# Mutating a nanobody against a DUF2188 domain-containing protein

Target, a DUF2188 domain-containing protein from Actinomycetes (possibly one domain of it): MTVTRTRFTERRAPCGKLRGGEHYETRDDQGLTSDQMLFDCGCKVSREEYHDGSVEHIAVRHDGRLVSHETIGEHGA

Starting nanobody, numbered sequentially along the chain: QWQLVESGGGLVQAGGSLRLSCTASGFDENKINSGWYRQTAGNEREWVAWILGDQANVYADSVKGRFTISRDNAKNTVYLQMNSLKPEDTAVYYCAAIPHDARNDNLDAYWGQGTPVTVSS

Structure prediction before any mutation:
Amino acid sequence: MTVTRTRFTERRAPCGKLRGGEHYETRDDQGLTSDQMLFDCGCKVSREEYHDGSVEHIAVRHDGRLVSHETIGEHGA
Amino acid sequence: QWQLVESGGGLVQAGGSLRLSCTASGFDENKINSGWYRQTAGNEREWVAWILGDQANVYADSVKGRFTISRDNAKNTVYLQMNSLKPEDTAVYYCAAIPHDARNDNLDAYWGQGTPVTVSS
């Protein structure tokens, strides 16, 4: 597993405001990646690959309210 | 149908430790996006820690290095190990979960009823 952390200074957070934050990118032993943007306000945007071929996108406000949740299944779904 | 039950809260002295548990029932999912939030009186609920599928744990700056989130898939349970507790950590702690499924536009997040934690000085 590898983890890469980078700082970003201004992106639109799920709460609608422009915020800085940290972007975490991880890769497991099988090559699957996870991207998480953790905004300074506590909002989060994430994309995660799963072994069944699906990709999940989540956007969550700092109070835990889900703004977006999408899962794109593998071919044939 | 989904239920989340938190446990492990209580009264502890500053510098002490507690371990919170959140057990999910209703679905047998190995990869549940889940996390912990907390709320103090008069304030909005704030994010504490999050675990995505199998991959990564992330934490709010106020708890980094003191709290550890983990998961036991066999028990369908997520834990929050809280060490070096401070009076500022006093709050009701809530578990939240977003089940992984193929349905897009699903805006349902599931919440427990909360477990209170009091850290005395």

All binding outcomes here rest on computed assessments of predicted structures, not on measurements.

## Ile98Arg

Ile98Arg, in the binder's CDR3, lowered predicted affinity relative to the starting design. Isoleucine had rested against target Ile58, whereas the mutant could not be placed reliably. A long, charged side chain probably suited that hydrophobic contact poorly. The start remained the running best.

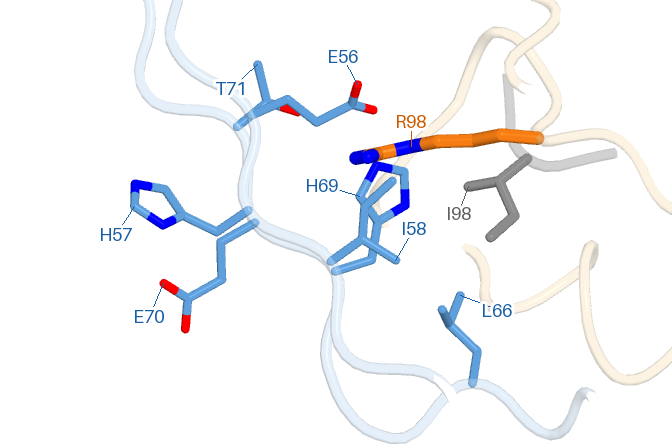
Ile98Arg overlaid on the earlier pose near target Ile58, Leu66 and His69, with the old side chain gray, the new one orange and target residues blue. Dashes in these pictures mark polar contacts in a single prediction; the text goes by what most predictions agree on, which may be fewer bonds.

## Asp54Val

With Asp54Val in CDR2, predicted binding was stronger, and this mutant became the running best. Aspartate had only grazed target Met1, and valine found no lasting partner, so the contacts did not explain the gain.

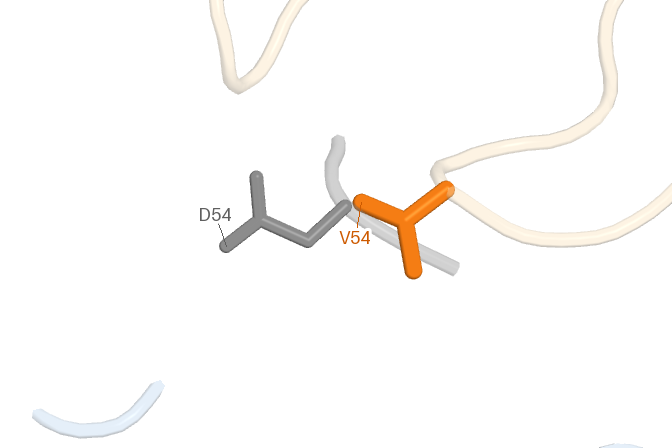
Asp54Val, with no target residue near enough to draw.

## His100Leu

His100Leu in CDR3 made predicted binding far weaker. Histidine had packed against target Tyr50 and Glu56 and hydrogen-bonded to the latter; the mutant had no dependable pose. Leucine's side chain cannot form hydrogen bonds, suggesting that this site needed polarity as well as bulk.

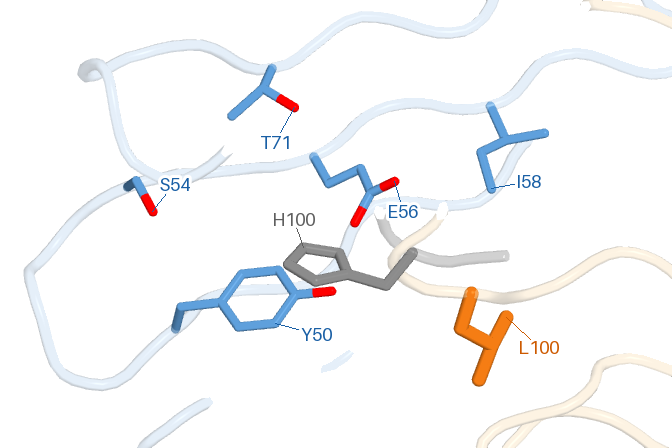
His100Leu beside target Tyr50, Ser54 and Glu56.

## Leu52Ser

Leu52Ser in CDR2 increased predicted affinity and joined Val54 in the running best. Leucine had lain against target Tyr24, Gln36 and Lys44, while serine hydrogen-bonded to target Glu48. Elsewhere, binder Lys31 gained a salt bridge to target Asp52, and binder Asn33 gained a hydrogen bond to target Glu56 and packing against Ile58. The small polar residue may have let both loops settle closer.

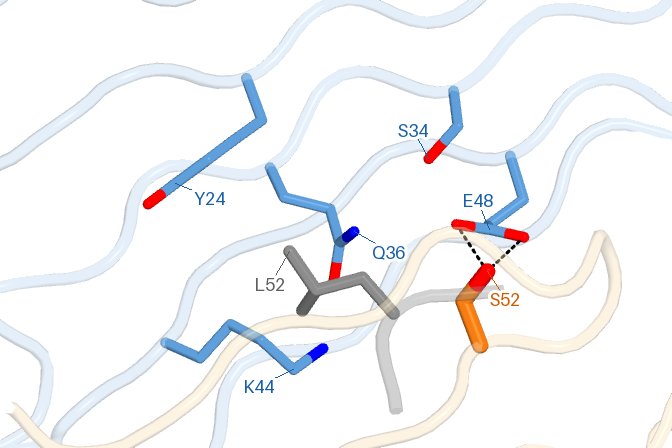
Leu52Ser among target Tyr24, Gln36, Lys44 and Glu48.

## Trp50Ser

Trp50Ser in CDR2 was predicted to impair binding severely. Tryptophan had lain against target Lys44, and without it no convincing arrangement emerged. An indole ring offers a broad surface for lysine's long side chain, which serine presumably could not replace.

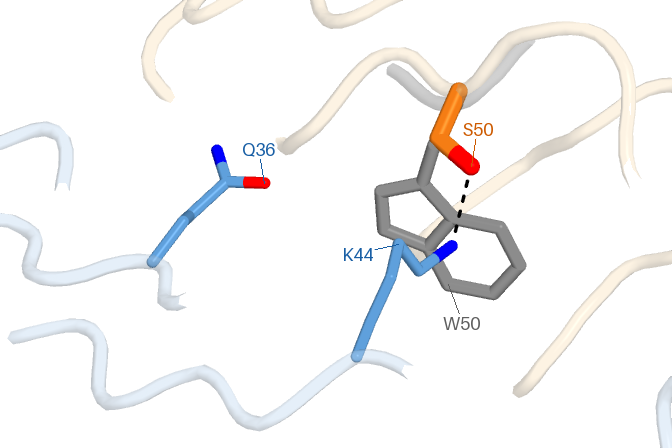
Trp50Ser near target Gln36 and Lys44.

## Asn33Met and Asn104Gln

Pairing Asn33Met in CDR1 with Asn104Gln in CDR3 gave lower predicted affinity. Methionine kept the packing against target Ile58 but lost the hydrogen bond to Glu56; either residue at binder position 104 merely brushed target His69. Binder Gln55 gained packing, but binder Val54 left target Tyr50 and binder His100 lost its bond to target Ser54. The missing hydrogen bonds were a plausible cause, although neither mutation was tested alone.

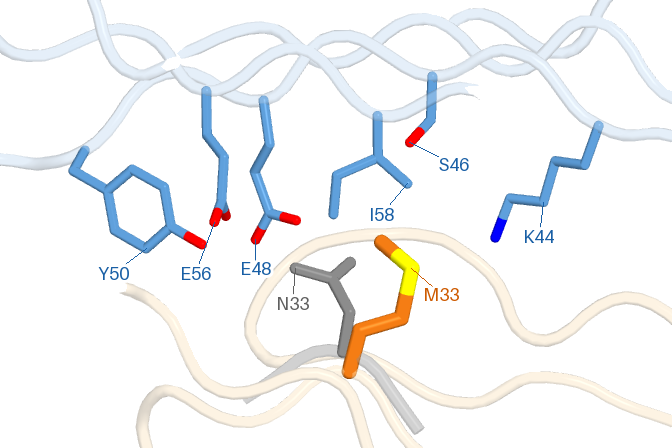
Asn33Met near target Tyr50, Glu56 and Ile58.

## Ile98Arg with Ser52 and Val54 present

When Ile98Arg was made in the updated running best, predicted affinity decreased. Isoleucine had touched target Ile58, Leu66 and His69, and arginine retained only the last two. New contacts from binder Gln55 to target Asp35, Gln36 and Glu48 apparently did not compensate. Both arginine mutants thus pointed to a preference for hydrophobic packing at target Ile58.

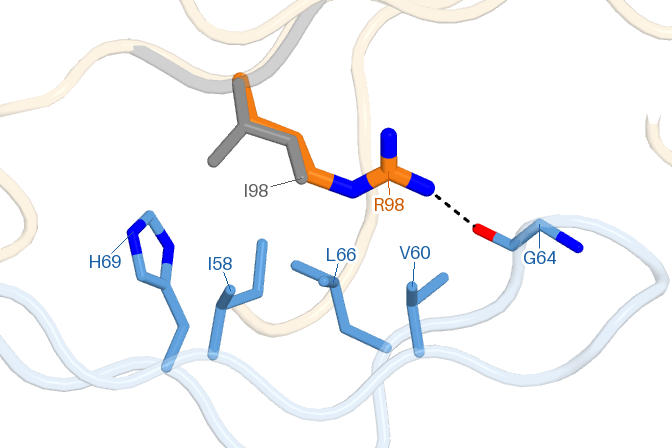
Ile98Arg among target Ile58, Val60, Leu66 and His69.

## Ser52Trp and Val54Ile

The CDR2 mutations Ser52Trp and Val54Ile together weakened predicted binding. Tryptophan exchanged serine's hydrogen bond to target Glu48 for packing against Gln36, Lys44 and Ser46. Valine, by now, had been touching target Leu32, Glu48 and Tyr50 and bonding to Glu48 through its backbone; isoleucine met Thr26 instead. Binder Ala56, Lys64 and His100 also lost polar contacts, although binder Tyr37 gained one. The combined bulk may have displaced the loop.

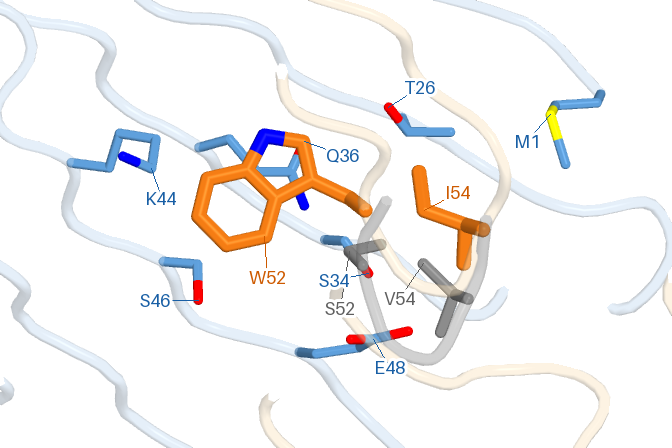
Ser52Trp and Val54Ile near target Thr26, Gln36, Lys44 and Glu48.

## Ala102Gln

Ala102Gln in CDR3 left predicted affinity about the same and was not kept. Alanine had skimmed target Thr71, and glutamine skimmed both His69 and Thr71, consistent with a peripheral position. Binder Val54 lost its backbone bond to target Glu48 at no evident cost.

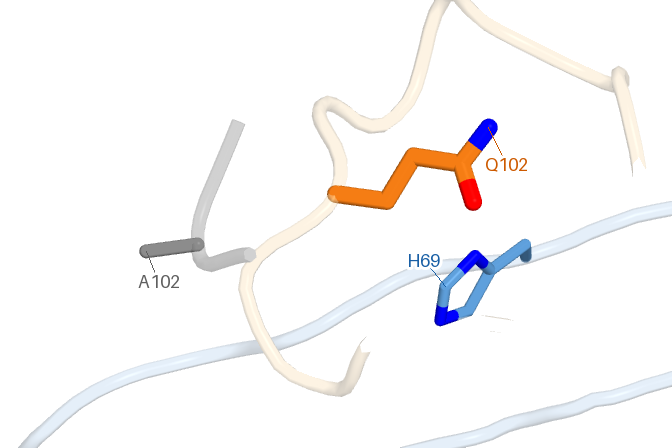
Ala102Gln near target His69, with the old binder overlaid on the new pose.

## Gly53Phe and Ala102Ile

For Gly53Phe in CDR2 combined with Ala102Ile in CDR3, predicted affinity was much lower. Glycine's backbone had hydrogen-bonded to target Glu48, while alanine had scarcely reached Thr71. The mutant yielded no trustworthy pose. Phenylalanine may have crowded the loop or disfavored a backbone shape accessible to glycine, but its effect could not be separated from isoleucine's.

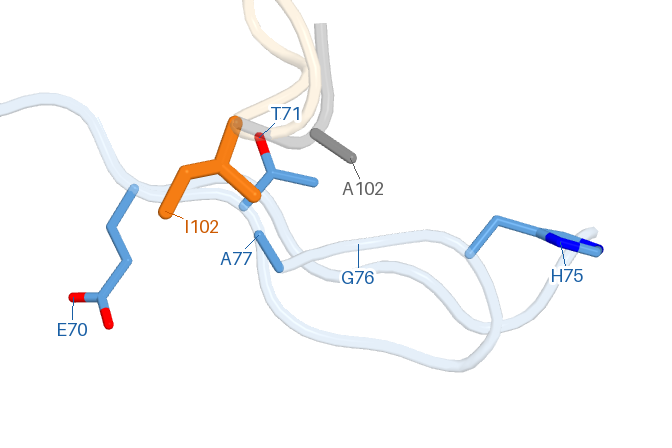
Ala102Ile overlaid on the earlier pose near target Glu70, Thr71 and His75.

## Lys31Ile and Ala56Ser

Lys31Ile in CDR1 and Ala56Ser in CDR2 were jointly predicted to impair binding. Lysine had packed against target Tyr50 and formed a salt bridge with Asp52, whereas isoleucine held no stable contact. Serine preserved alanine's backbone bond to target Gln36. Binder Val54 also lost its bond to target Glu48 and its packing against Tyr50. These losses may have added up, though neither mutation could be singled out.

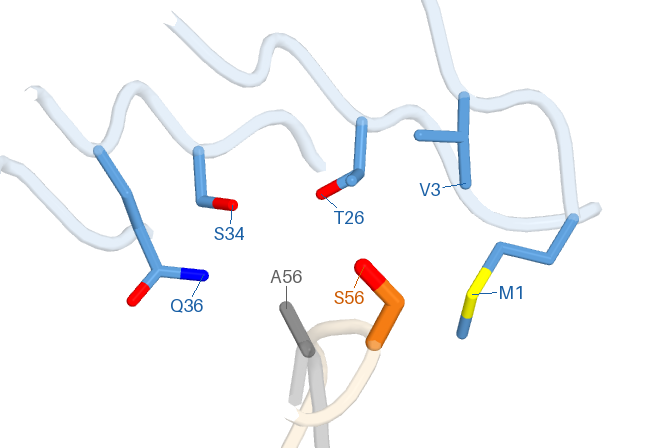
Ala56Ser near target Thr26, Ser34 and Gln36.

## Asn104Arg

After Asn104Arg in CDR3, predicted binding was essentially unchanged, and the running best stood. Asparagine had made a glancing contact with target His69, and arginine had no regular partner, so its charge probably contributed little. Binder Lys64 gained a hydrogen bond to target Tyr24, while binder Val54 lost its bond to target Glu48.

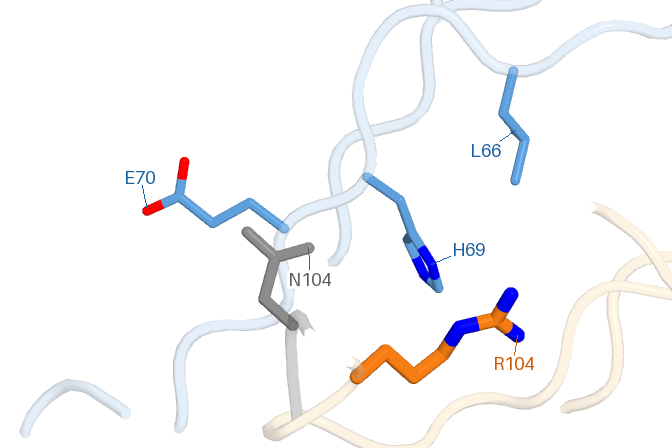
Asn104Arg near target Leu66, His69 and Glu70.

## Ser52Gln

Ser52Gln in CDR2 decreased predicted affinity. Glutamine hydrogen-bonded to target Lys44 and Ser46 in place of Glu48. Binder Gln55 gained packing, but binder Val54 parted from target Tyr50 and binder His100 lost its bond to target Ser54. Leucine, tryptophan and glutamine had all reached target Lys44 in less favorable designs, suggesting that polarity alone was insufficient and that serine's shortness mattered.

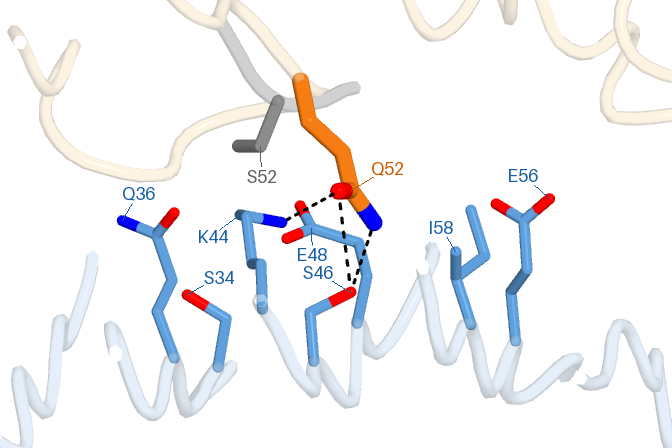
Ser52Gln beside target Lys44, Ser46 and Glu48.

## Asp108Ile

Asp108Ile in CDR3 made no appreciable difference to predicted affinity and was set aside. Both residues only grazed target Leu66, probably too lightly for the added hydrophobicity to count.

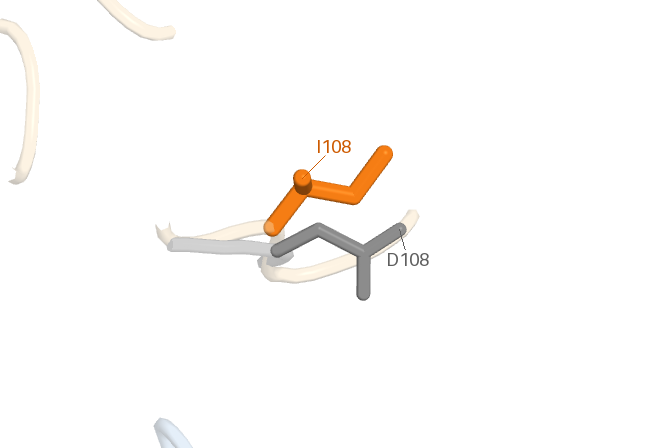
Asp108Ile, with no target residue within drawing range.

## Leu107Gly and Asp108Glu

Together, Leu107Gly and Asp108Glu in CDR3 were predicted to improve binding, and both entered the running best. Leucine had packed against target Ser68 and His69; glycine just brushed Leu66, as did either acid at binder position 108. Binder Lys64 gained a hydrogen bond to target Tyr24, the binder His100 backbone bonded to target His69, and binder Ala102 met target Glu70. Binder Val54 and Ile98 each gave up a contact. A rearranged CDR3 could have explained the gain, with each mutation's share unknown.

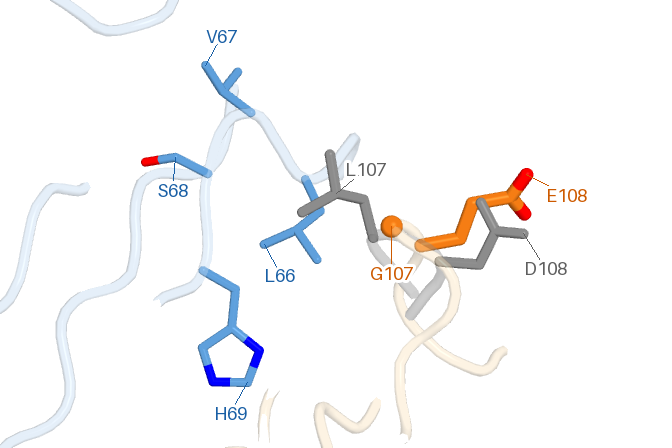
Leu107Gly and Asp108Glu alongside target Leu66, Ser68 and His69.

## Asp101Tyr

With Asp101Tyr in CDR3, predicted affinity was higher, making this the running best. Aspartate had hardly touched target His69 and Thr71, whereas tyrosine hydrogen-bonded to target Asp52. A longer, neutral donor plausibly suited that acidic partner better than another carboxylate. Binder Ile98 regained target Leu66, although the binder His100 backbone lost its bond to target His69 and binder Ala102 lost packing.

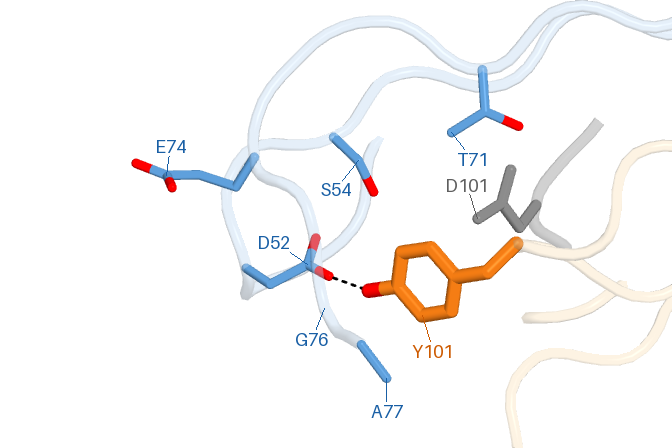
Asp101Tyr near target Asp52, Thr71 and Gly76.

## Asn33Arg and His100Val

Combining Asn33Arg in CDR1 with His100Val in CDR3 sharply decreased predicted affinity. Arginine stayed against target Ile58, replaced asparagine's hydrogen bond to Glu56 with a salt bridge, and bonded to Tyr50 and His69. Valine kept histidine's packing against target Tyr50 and backbone bond to Thr71, but lost the hydrogen bonds to Ser54 and Glu56 and the remaining packing. Binder Lys31 and Val54 also left target Tyr50. Given the His100Leu result, removing histidine was the likelier cause, though arginine may have contributed.

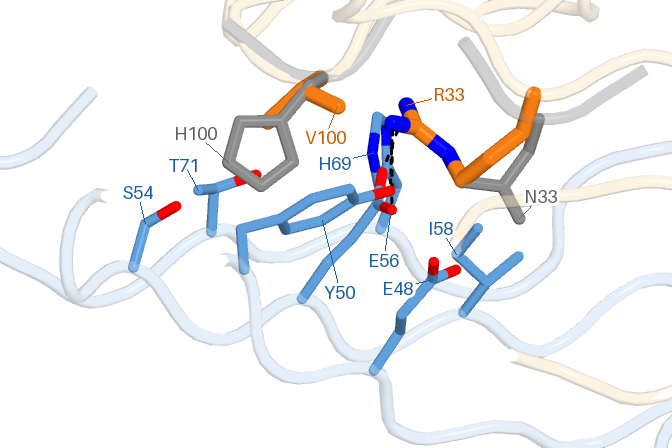
Asn33Arg and His100Val among target Tyr50, Ser54, Glu56 and His69.

## Lys31Met and Val58Phe

Lys31Met in CDR1 plus Val58Phe in CDR2 gave stronger predicted binding, and both were kept. Methionine relinquished lysine's contacts with target Tyr50 and Asp52, while phenylalanine extended valine's packing against Tyr24 to include Gln36. Binder Ile32 and Asn33 engaged target Tyr50 as binder Val54 left it, and binder Arg103 reached target His69. Binder Glu44 lost its salt bridge to target Arg61 and packing against Asp63. The aromatic ring and new loop contacts may have outweighed the losses, but neither mutation was isolated.

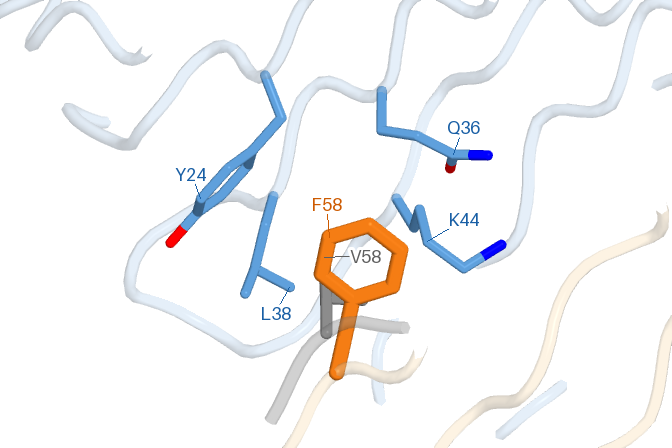
Val58Phe near target Tyr24, Gln36 and Leu38.

## The overall best design

The last mutant ranked highest, with far stronger predicted binding than the start. It carried Lys31Met, Leu52Ser, Asp54Val, Val58Phe, Asp101Tyr, Leu107Gly and Asp108Glu.

Its sequence: QWQLVESGGGLVQAGGSLRLSCTASGFDENMINSGWYRQTAGNEREWVAWISGVQANFYADSVKGRFTISRDNAKNTVYLQMNSLKPEDTAVYYCAAIPHYARNDNGEAYWGQGTPVTVSS

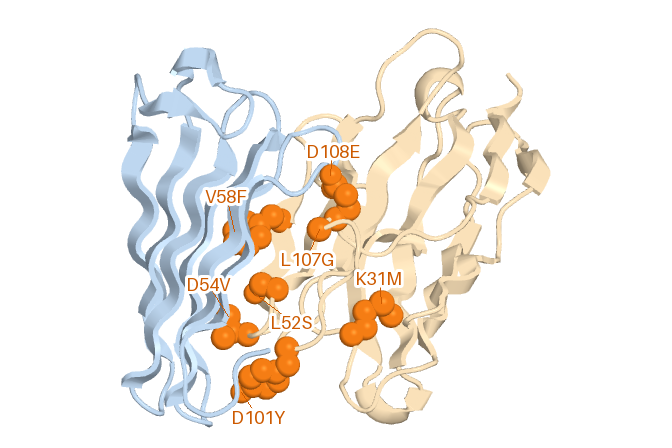
The final complex, with the target pale blue, the binder pale orange and side chains differing from the start as orange spheres.

## What this target wants from a binder

In CDR3, the predictions favored His100 bonding to target Ser54 and Glu56, hydrophobic Ile98 against target Ile58, and Tyr101 reaching target Asp52. In CDR2, they favored Trp50 against target Lys44, small polar Ser52 bonding to target Glu48, and valine over aspartate at position 54. Support for binder Met31, Asn33, Gly53, Phe58, Gly107 and Glu108 came only from paired mutations. Framework residues Tyr37, Glu44, Arg45, Trp47 and Trp111 contacted the target's His62–Gly64 loop segment but were never varied.

Single mutations at binder positions 102, 104 and 108 mattered little. The predictions argued against arginine at 98, aliphatic replacements at 100, shrinking Trp50 to serine, and larger side chains at 52 or, less certainly, 53.